The target is a type II toxin-antitoxin system RelE/ParE family toxin from an unclassified Bartonella.

Target sequence: MAYQLTPQAEQDLEEIWHFGAQTWSENQADKYLDELVSVFELISIMPNLAPLRHNFEPPVHIHVHHQHVIIYNLVGENIVIIRILGGKQNWPVLLKELDF

Starting minibinder: MQENVDKARKILKEALKGDFKESLEEVFKLAFKIVKHLNDDISKYTYESRYGLFQGVLKVKDPEKKKKAEELLVKLLKAFVDFLEERLKAQ

Predicted starting complex, target first:
């Protein structure tokens, strides 16, 4: 089982890297991006670990990594990373709907 | 709280060589003390997501996948401990 990113998730990663590079350093941005990739790899080993969240259409899986929420689903034999949302993107509403 | 960070790092250095489950249970215990002290949603949710990954790794049956999952989890926990340290300094 492997993972893929949607075009929007690829753009999300680029924006996250750019923000990190401007805020801290290119080395820190690279390190953080590597951490996100490690999460994608680990999820791919255990694709059904997180429950489906039916308050989304279509339903999705959610994983929290520090300042970001990774939204993904299973499509065939692969994990598809749909979006990677940061702190300014309705976190309180999302977390309330996830019953955290 | 810095003592808890330092202890967690020391345990993580050797977690793959010793009793993985016992080592990571202690790391999560130390991290929980830090998360409780910080009392913020981001630290709490990251902790819960990491703990969920840990529970999943323990259930992986394929030996090769399990070894890779353990390596990835230790890497992510080192990053999580660094994250918690940064949040402590910001207070």
């Amino acid at each position: 089982m492997a993972y893929q990113l949607t075009p929007q998730a690829e753009q999300d990663l680029e924006e996250i890297w750019h923000f990190g590079a401007q805020t801290w350093s290119e080395n820190q941005a690279d390190k953080y991006l590597d951490e996100l990739v490690s999460v994608f790899e680990l999820i791919s080993i255990m694709p059904n670990l997180a429950p489906l969240r039916h308050n989304f259409e279509p339903p999705v899986h959610i994983h929290v990594h520090h300042q970001h929420v990774i939204i993904y689903n299973l499509v065939g034999e692969n994990i598809v990373i749909i979006r990677i949302l940061g702190g300014k993107q309705n976190w309180p509403v999302l977390l309330k709907e996830l019953d955290f | 709280m810095q003592e808890n960070v330092d202890k967690a790092r020391k345990i993580l250095k050797e977690a793959l060589k010793g009793d993985f489950k016992e080592s990571l249970e202690e790391v999560f215990k130390l991290a929980f003390k830090i998360v409780k002290h910080l009392n913020d949603d981001i630290s709490k949710y990251t902790y819960e997501s990491r703990y969920g990954l840990f529970q999943g790794v323990l259930k992986v049956k394929d030996p090769e996948k399990k070894k890779k999952a353990e390596e990835l989890l230790v890497k992510l926990l080192k990053a999580f401990v660094d994250f918690l340290e940064e949040r402590l300094k910001a207070q």

All structures and binding outcomes here are computed predictions, not measurements.

Problem: What does L76→P do in the binder's fourth helix?

Solution: The change is computed to be strongly unfavorable. Leucine rests against target E35, S38 and V39, while proline misses E35. Binder I42 and T46 also lose target H66, possibly because proline distorts the helix and shifts the fit.

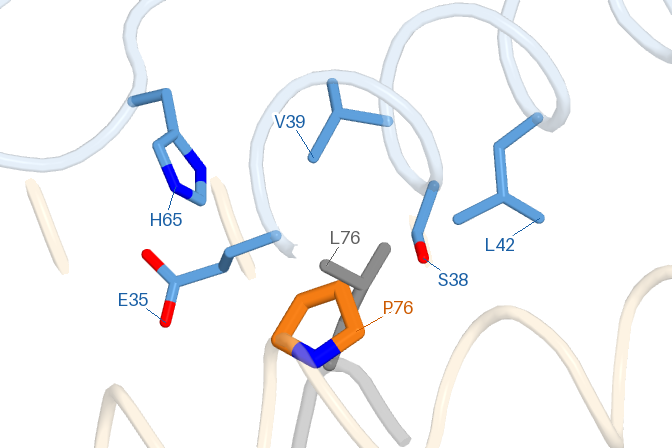
L76→P beside target E35, S38 and V39, with the old side chain gray, the new one orange and target residues blue. Only one of the repeated predictions is pictured each time, with dashes for its possible hydrogen bonds; the description keeps to bonds found in a majority of the models.

Problem: How does A69→E, also in helix 4, compare with the starting design?

Solution: It ranks far worse. Alanine sits against target I45, and with glutamate the model finds no reliable placement for the binder. A larger, charged group probably fits this nonpolar spot badly.

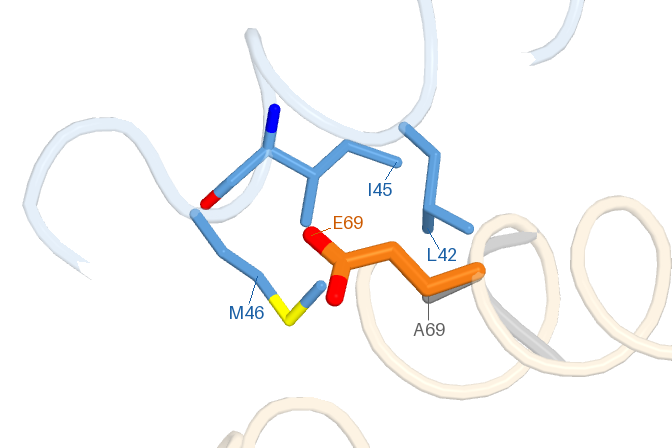
A69→E, overlaid on the earlier pose, near target L42, I45 and M46.

Problem: What follows from S49→D + R87→H, in helices 3 and 4?

Solution: The mutant is a poorer predicted binder. Serine nestles against target H63 and V64 and hydrogen-bonds to the V64 backbone, whereas aspartate only bonds to H63. Binder T46 loses its bond to the target H66 backbone too. R87 merely grazes target Q67, so position 49 is the likelier cause.

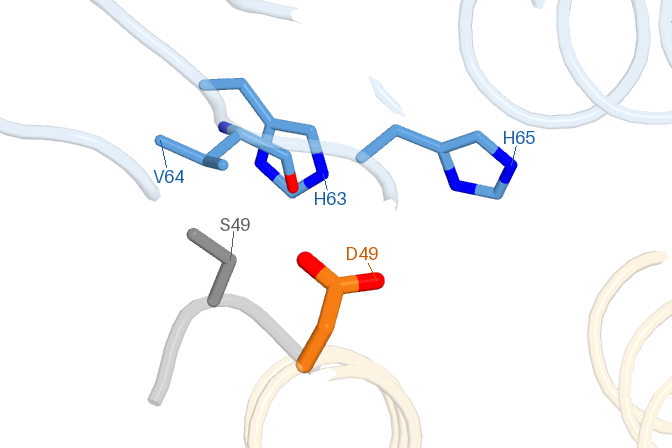
S49→D beside target H63, V64 and H65.

Problem: How does Y45→L in helix 3 + K68→R in helix 4 fare?

Solution: The pair is computed to be favorable and becomes the best design so far. Leucine keeps tyrosine's contact with target V64 but gives up L95 and F100. Arginine, like lysine, lies against target I45, and adds a salt bridge to E41. That bridge may explain the gain, though neither change is tested alone.

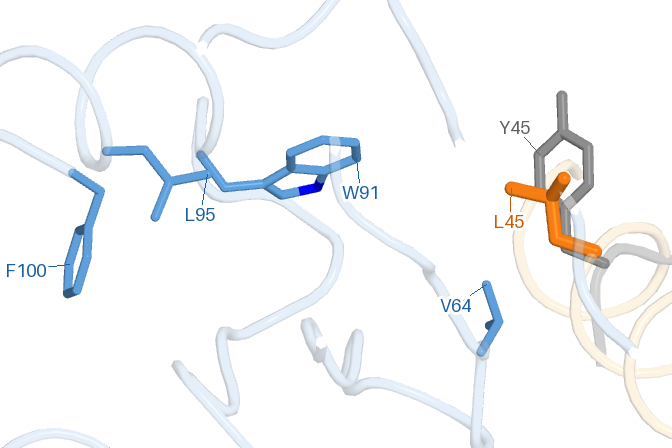
Y45→L with target V64, W91, L95 and F100.

Problem: Building on that design, what comes of L45→M + R50→S in helix 3?

Solution: The mutant ranks about the same and is not kept. Methionine holds target V64 and reaches F100, while serine drops arginine's hydrogen bonds to target H63, H65 and the V64 backbone. The effects may cancel, or both may be small.

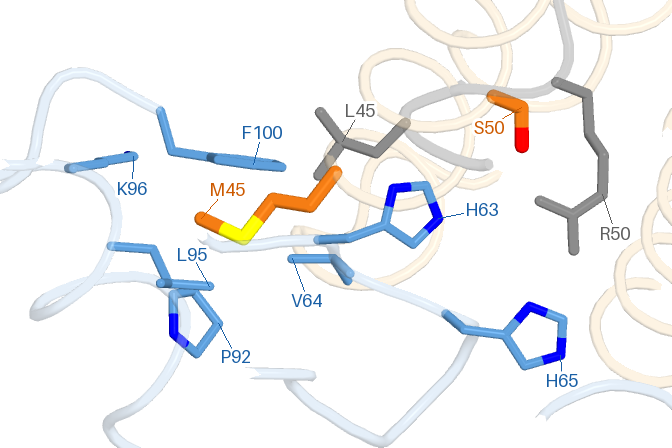
L45→M + R50→S near target H63, V64, H65 and F100.

Problem: What is the effect of F80→M in helix 4?

Solution: This is expected to be a weaker binder. Either side chain only brushes target H66. Binder A79 gains a backbone hydrogen bond to H66, but binder I42 and T46 lose their hold on it, so phenylalanine may help indirectly by positioning its neighbors.

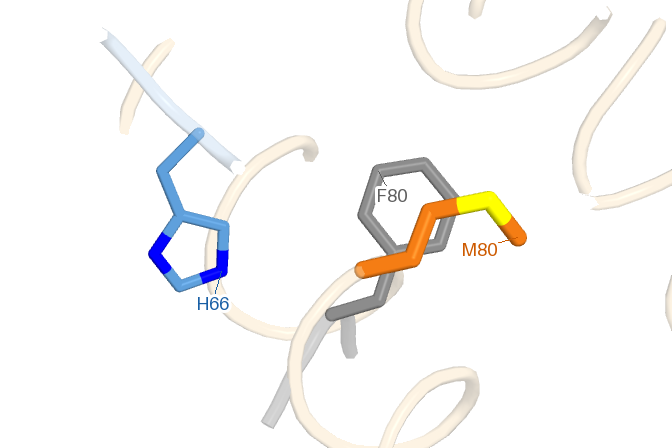
F80→M next to target H66.

Problem: How does R68→K + F83→Q in helix 4 compare with the best design so far?

Solution: It ranks worse. Lysine still touches target I45 but lacks the salt bridge to E41. Glutamine stays against target H66 and adds a hydrogen bond there, yet gives up the aromatic ring. Either loss could be responsible.

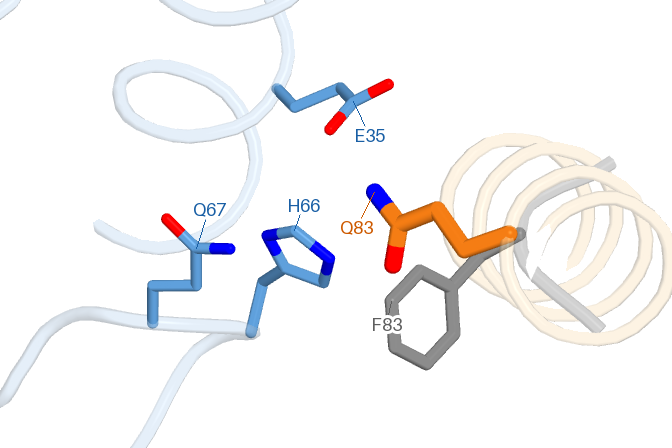
F83→Q with target E35, H66 and Q67.

Problem: What happens with L53→I in helix 3 + L72→E + L76→F in helix 4?

Solution: The mutant is a much poorer predicted binder, with no trustworthy bound arrangement. The original leucines together cover target V39, L42, M46 and their surroundings. A charge near target E41 and L42, or a bulky ring against V39, could disrupt this patch, but the changes cannot be separated.

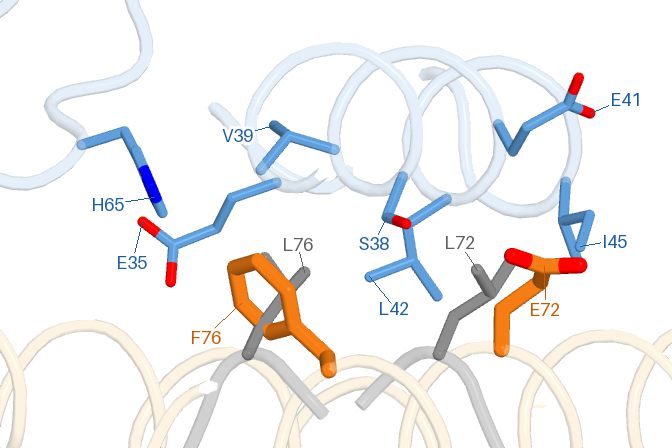
L72→E + L76→F with target E35, S38, V39, E41 and L42.

Problem: What about L72→F + K75→F in helix 4?

Solution: The combination is computed to be unfavorable. F72 keeps leucine's contacts with target S38, E41 and L42 and adds I45. F75 lies against target D34, E35 and S38 but cannot make lysine's salt bridge to D34 or hydrogen bond to S38. Extra packing seems a poor trade on this acidic stretch.

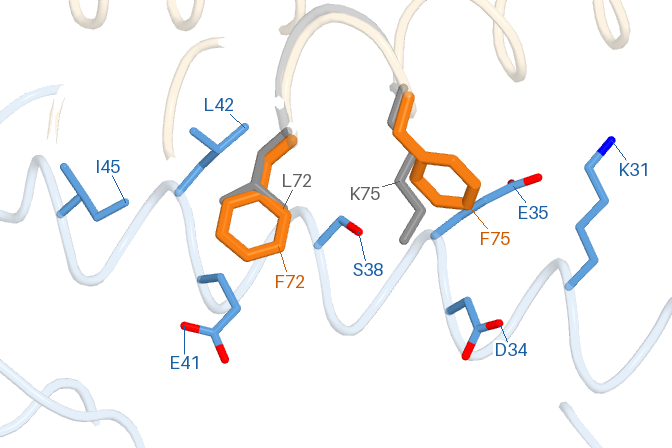
L72→F + K75→F along target D34, E35, S38, L42 and I45.

Problem: How does A79→H in helix 4 rank?

Solution: Worse than the best design so far. Histidine keeps alanine's contact with target E35 and adds a hydrogen bond to it, but binder D82 loses its salt bridge to target K31. The larger side chain may push this end of the helix out of place.

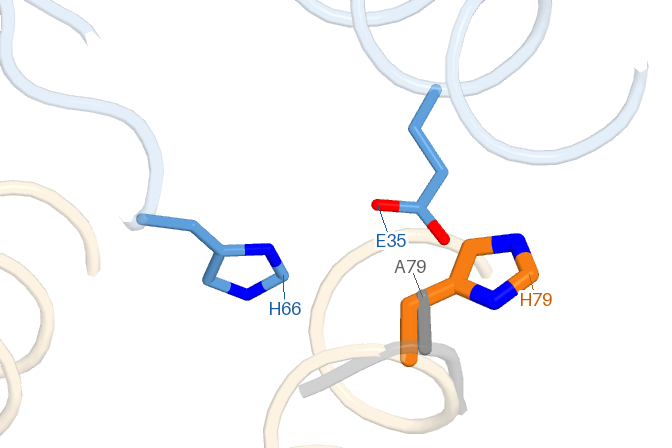
A79→H near target E35 and H66.

Problem: What does K75→R + D82→F do in the same helix?

Solution: The mutant is expected to be a weaker binder. Arginine retains the hydrogen bond to target S38 but not the salt bridge to D34. Phenylalanine gives up aspartate's bridge to target K31 and finds no stable partner. These lost charge pairs plausibly account for the drop.

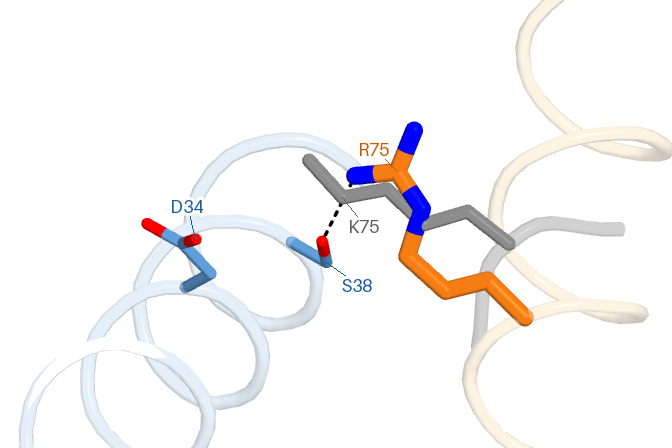
K75→R with target D34 and S38.

Problem: What is the result of L45→K in helix 3?

Solution: The change is computed to be unfavorable. Lysine still touches target V64, but binder S49 stops packing there and binder L73 leaves target L42. A charge probably suits this greasy site less than leucine or methionine does.

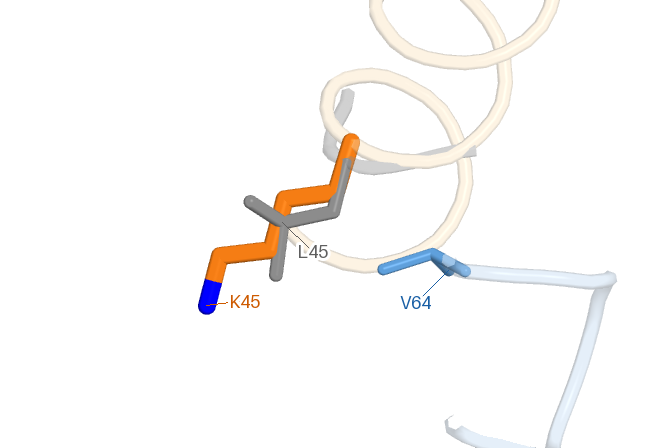
L45→K beside target V64.

Problem: How does S49→N + L53→I in helix 3 + F83→L in helix 4 perform?

Solution: It is a poorer predicted binder. Asparagine hydrogen-bonds to target H63 and the V64 backbone but loses serine's close packing. Isoleucine keeps target L42 and trades M46 and H63 for L49, while L83 hardly reaches target H66. Binder T46 also loses its bond to the H66 backbone, and no single change can be blamed.

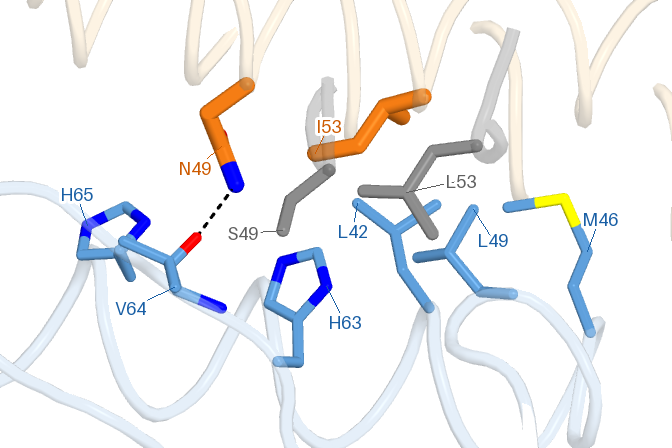
S49→N + L53→I among target L42, M46, L49, H63 and V64.

Problem: What does A69→Q do in helix 4?

Solution: It ranks far worse, and the model cannot dock the binder with confidence. Neutral glutamine fares as badly as glutamate, which suggests that the space against target I45 is too tight for either, regardless of charge.

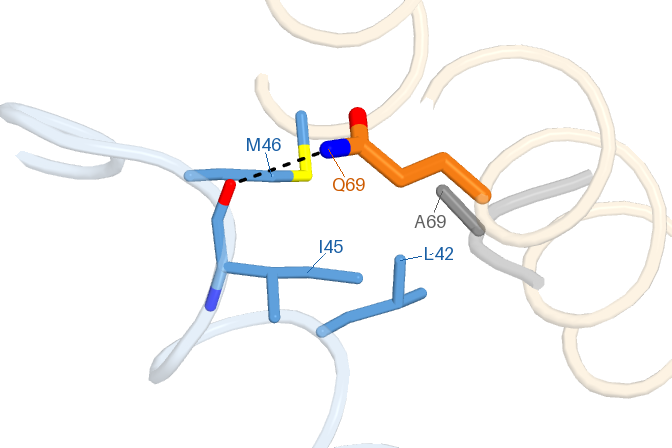
A69→Q near target L42, I45 and M46.

Problem: How does I42→M in helix 3 fare?

Solution: The mutant is expected to be a stronger binder and is now the best design so far. Isoleucine touches target H66, whereas methionine extends to Q67, G87 and W91, and binder L45 picks up target L98. The long, unbranched side chain appears to reach surface that isoleucine cannot.

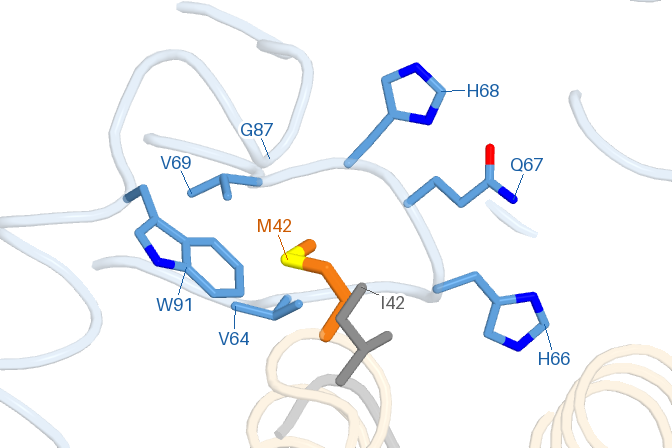
I42→M with target H66, Q67, G87 and W91.

Problem: With M42 in place, what follows from L53→R in helix 3 + L76→N + F80→Y in helix 4?

Solution: The set is computed to be highly unfavorable. Arginine hydrogen-bonds to target H63, H65 and the V64 backbone and packs near V39 and L42, but loses M46. Asparagine only skims the target E35, S38 and V39 surface that leucine covers, and Y80 makes no lasting contact. New polar bonds apparently cannot replace the leucines' nonpolar packing.

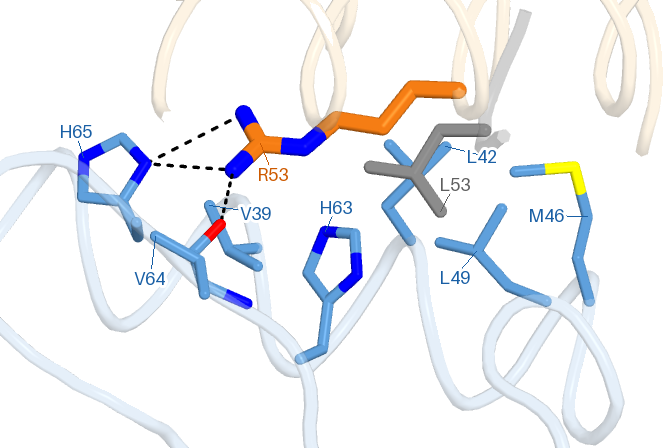
L53→R with target V39, L42, M46, H63 and H65.

Problem: What comes of M42→F + E48→Y in helix 3 + F83→I in helix 4?

Solution: The mutant is a far poorer predicted binder. F42 swaps target G87 for H66, I83 loses target Q67, and position 48 stays out of steady contact. Binder T46 and S49 lose their hydrogen bonds to the backbone of target H66 and V64, perhaps because the rigid ring at 42 displaces helix 3.

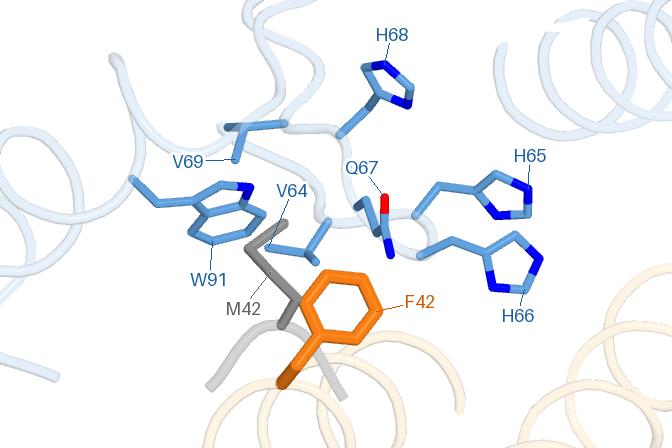
M42→F near target V64, H66, Q67 and W91.

Problem: How does R50→T + G52→L in helix 3 + F83→Y in helix 4 compare?

Solution: It ranks better and takes over as the best design so far. Threonine gives up arginine's hydrogen bond to target H65. Leucine packs against target L49 and A50, where glycine offers almost nothing. Tyrosine keeps the ring against target H66 and Q67 and adds a hydrogen bond to Q67. Either addition may drive the gain.

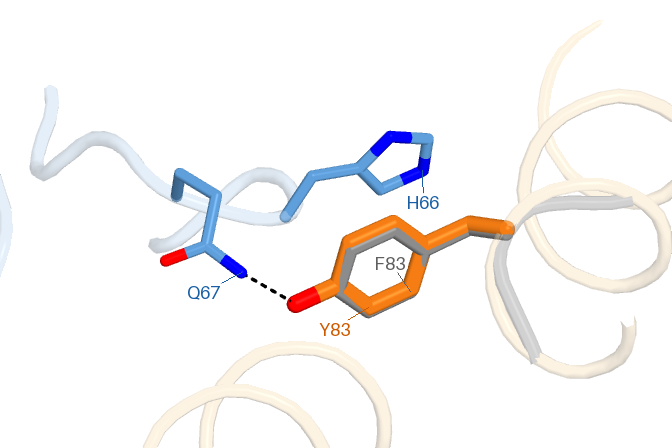
F83→Y beside target H66 and Q67.

Problem: What does E22→K in helix 2 do to that design?

Solution: Predicted binding is essentially unchanged, and the change is not kept. Neither residue makes steady contact with the target, which probably explains why reversing the charge matters little.

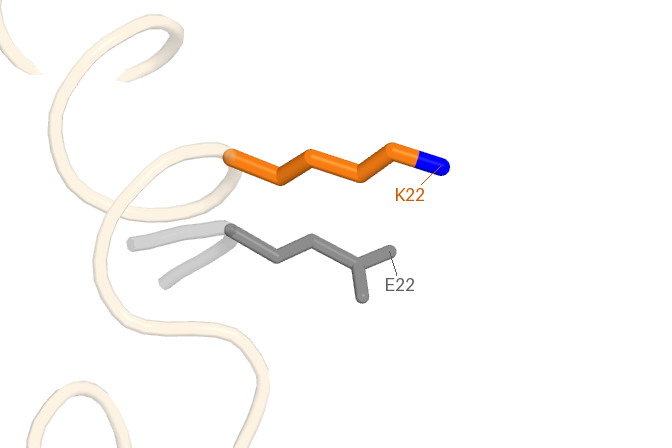
E22→K, with no target residue close enough to draw.

The best design overall carries I42→M + Y45→L + R50→T + G52→L + K68→R + F83→Y. It ranks far better than the start, with a confidently modelled interface.

Final sequence: MQENVDKARKILKEALKGDFKESLEEVFKLAFKIVKHLNDDMSKLTYESTYLLFQGVLKVKDPEKKKRAEELLVKLLKAFVDYLEERLKAQ

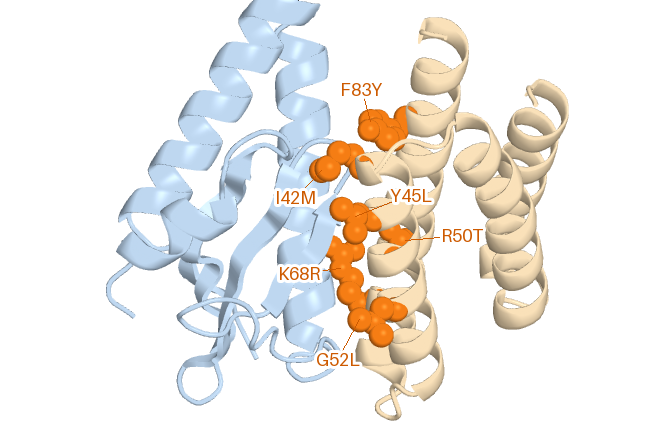
The final complex, with the target pale blue, the binder pale orange and the changed side chains as orange spheres.

The predictions favor a nonpolar center, with binder L53, L72 and L76 covering target V39, L42 and M46, and L52 extending onto target L49 and A50. Small residues are preferred at binder 69, against target I45, and at 79, against target E35. Around this center, the favored designs pair binder R68, K75 and D82 with target E41, D34 and K31.

Along target H63 to Q67, they keep binder S49 and T46 hydrogen-bonded to the backbone, with leucine or methionine at 45, flexible methionine at 42 and an aromatic ring at 83, tyrosine in the best design. Binder F80 is best retained, while position 50 appears tolerant. The predictions disfavor proline at 76, larger polar residues at 49, 69 or 79, charge at 45 or in place of the central leucines, and trading salt bridges for aromatic bulk.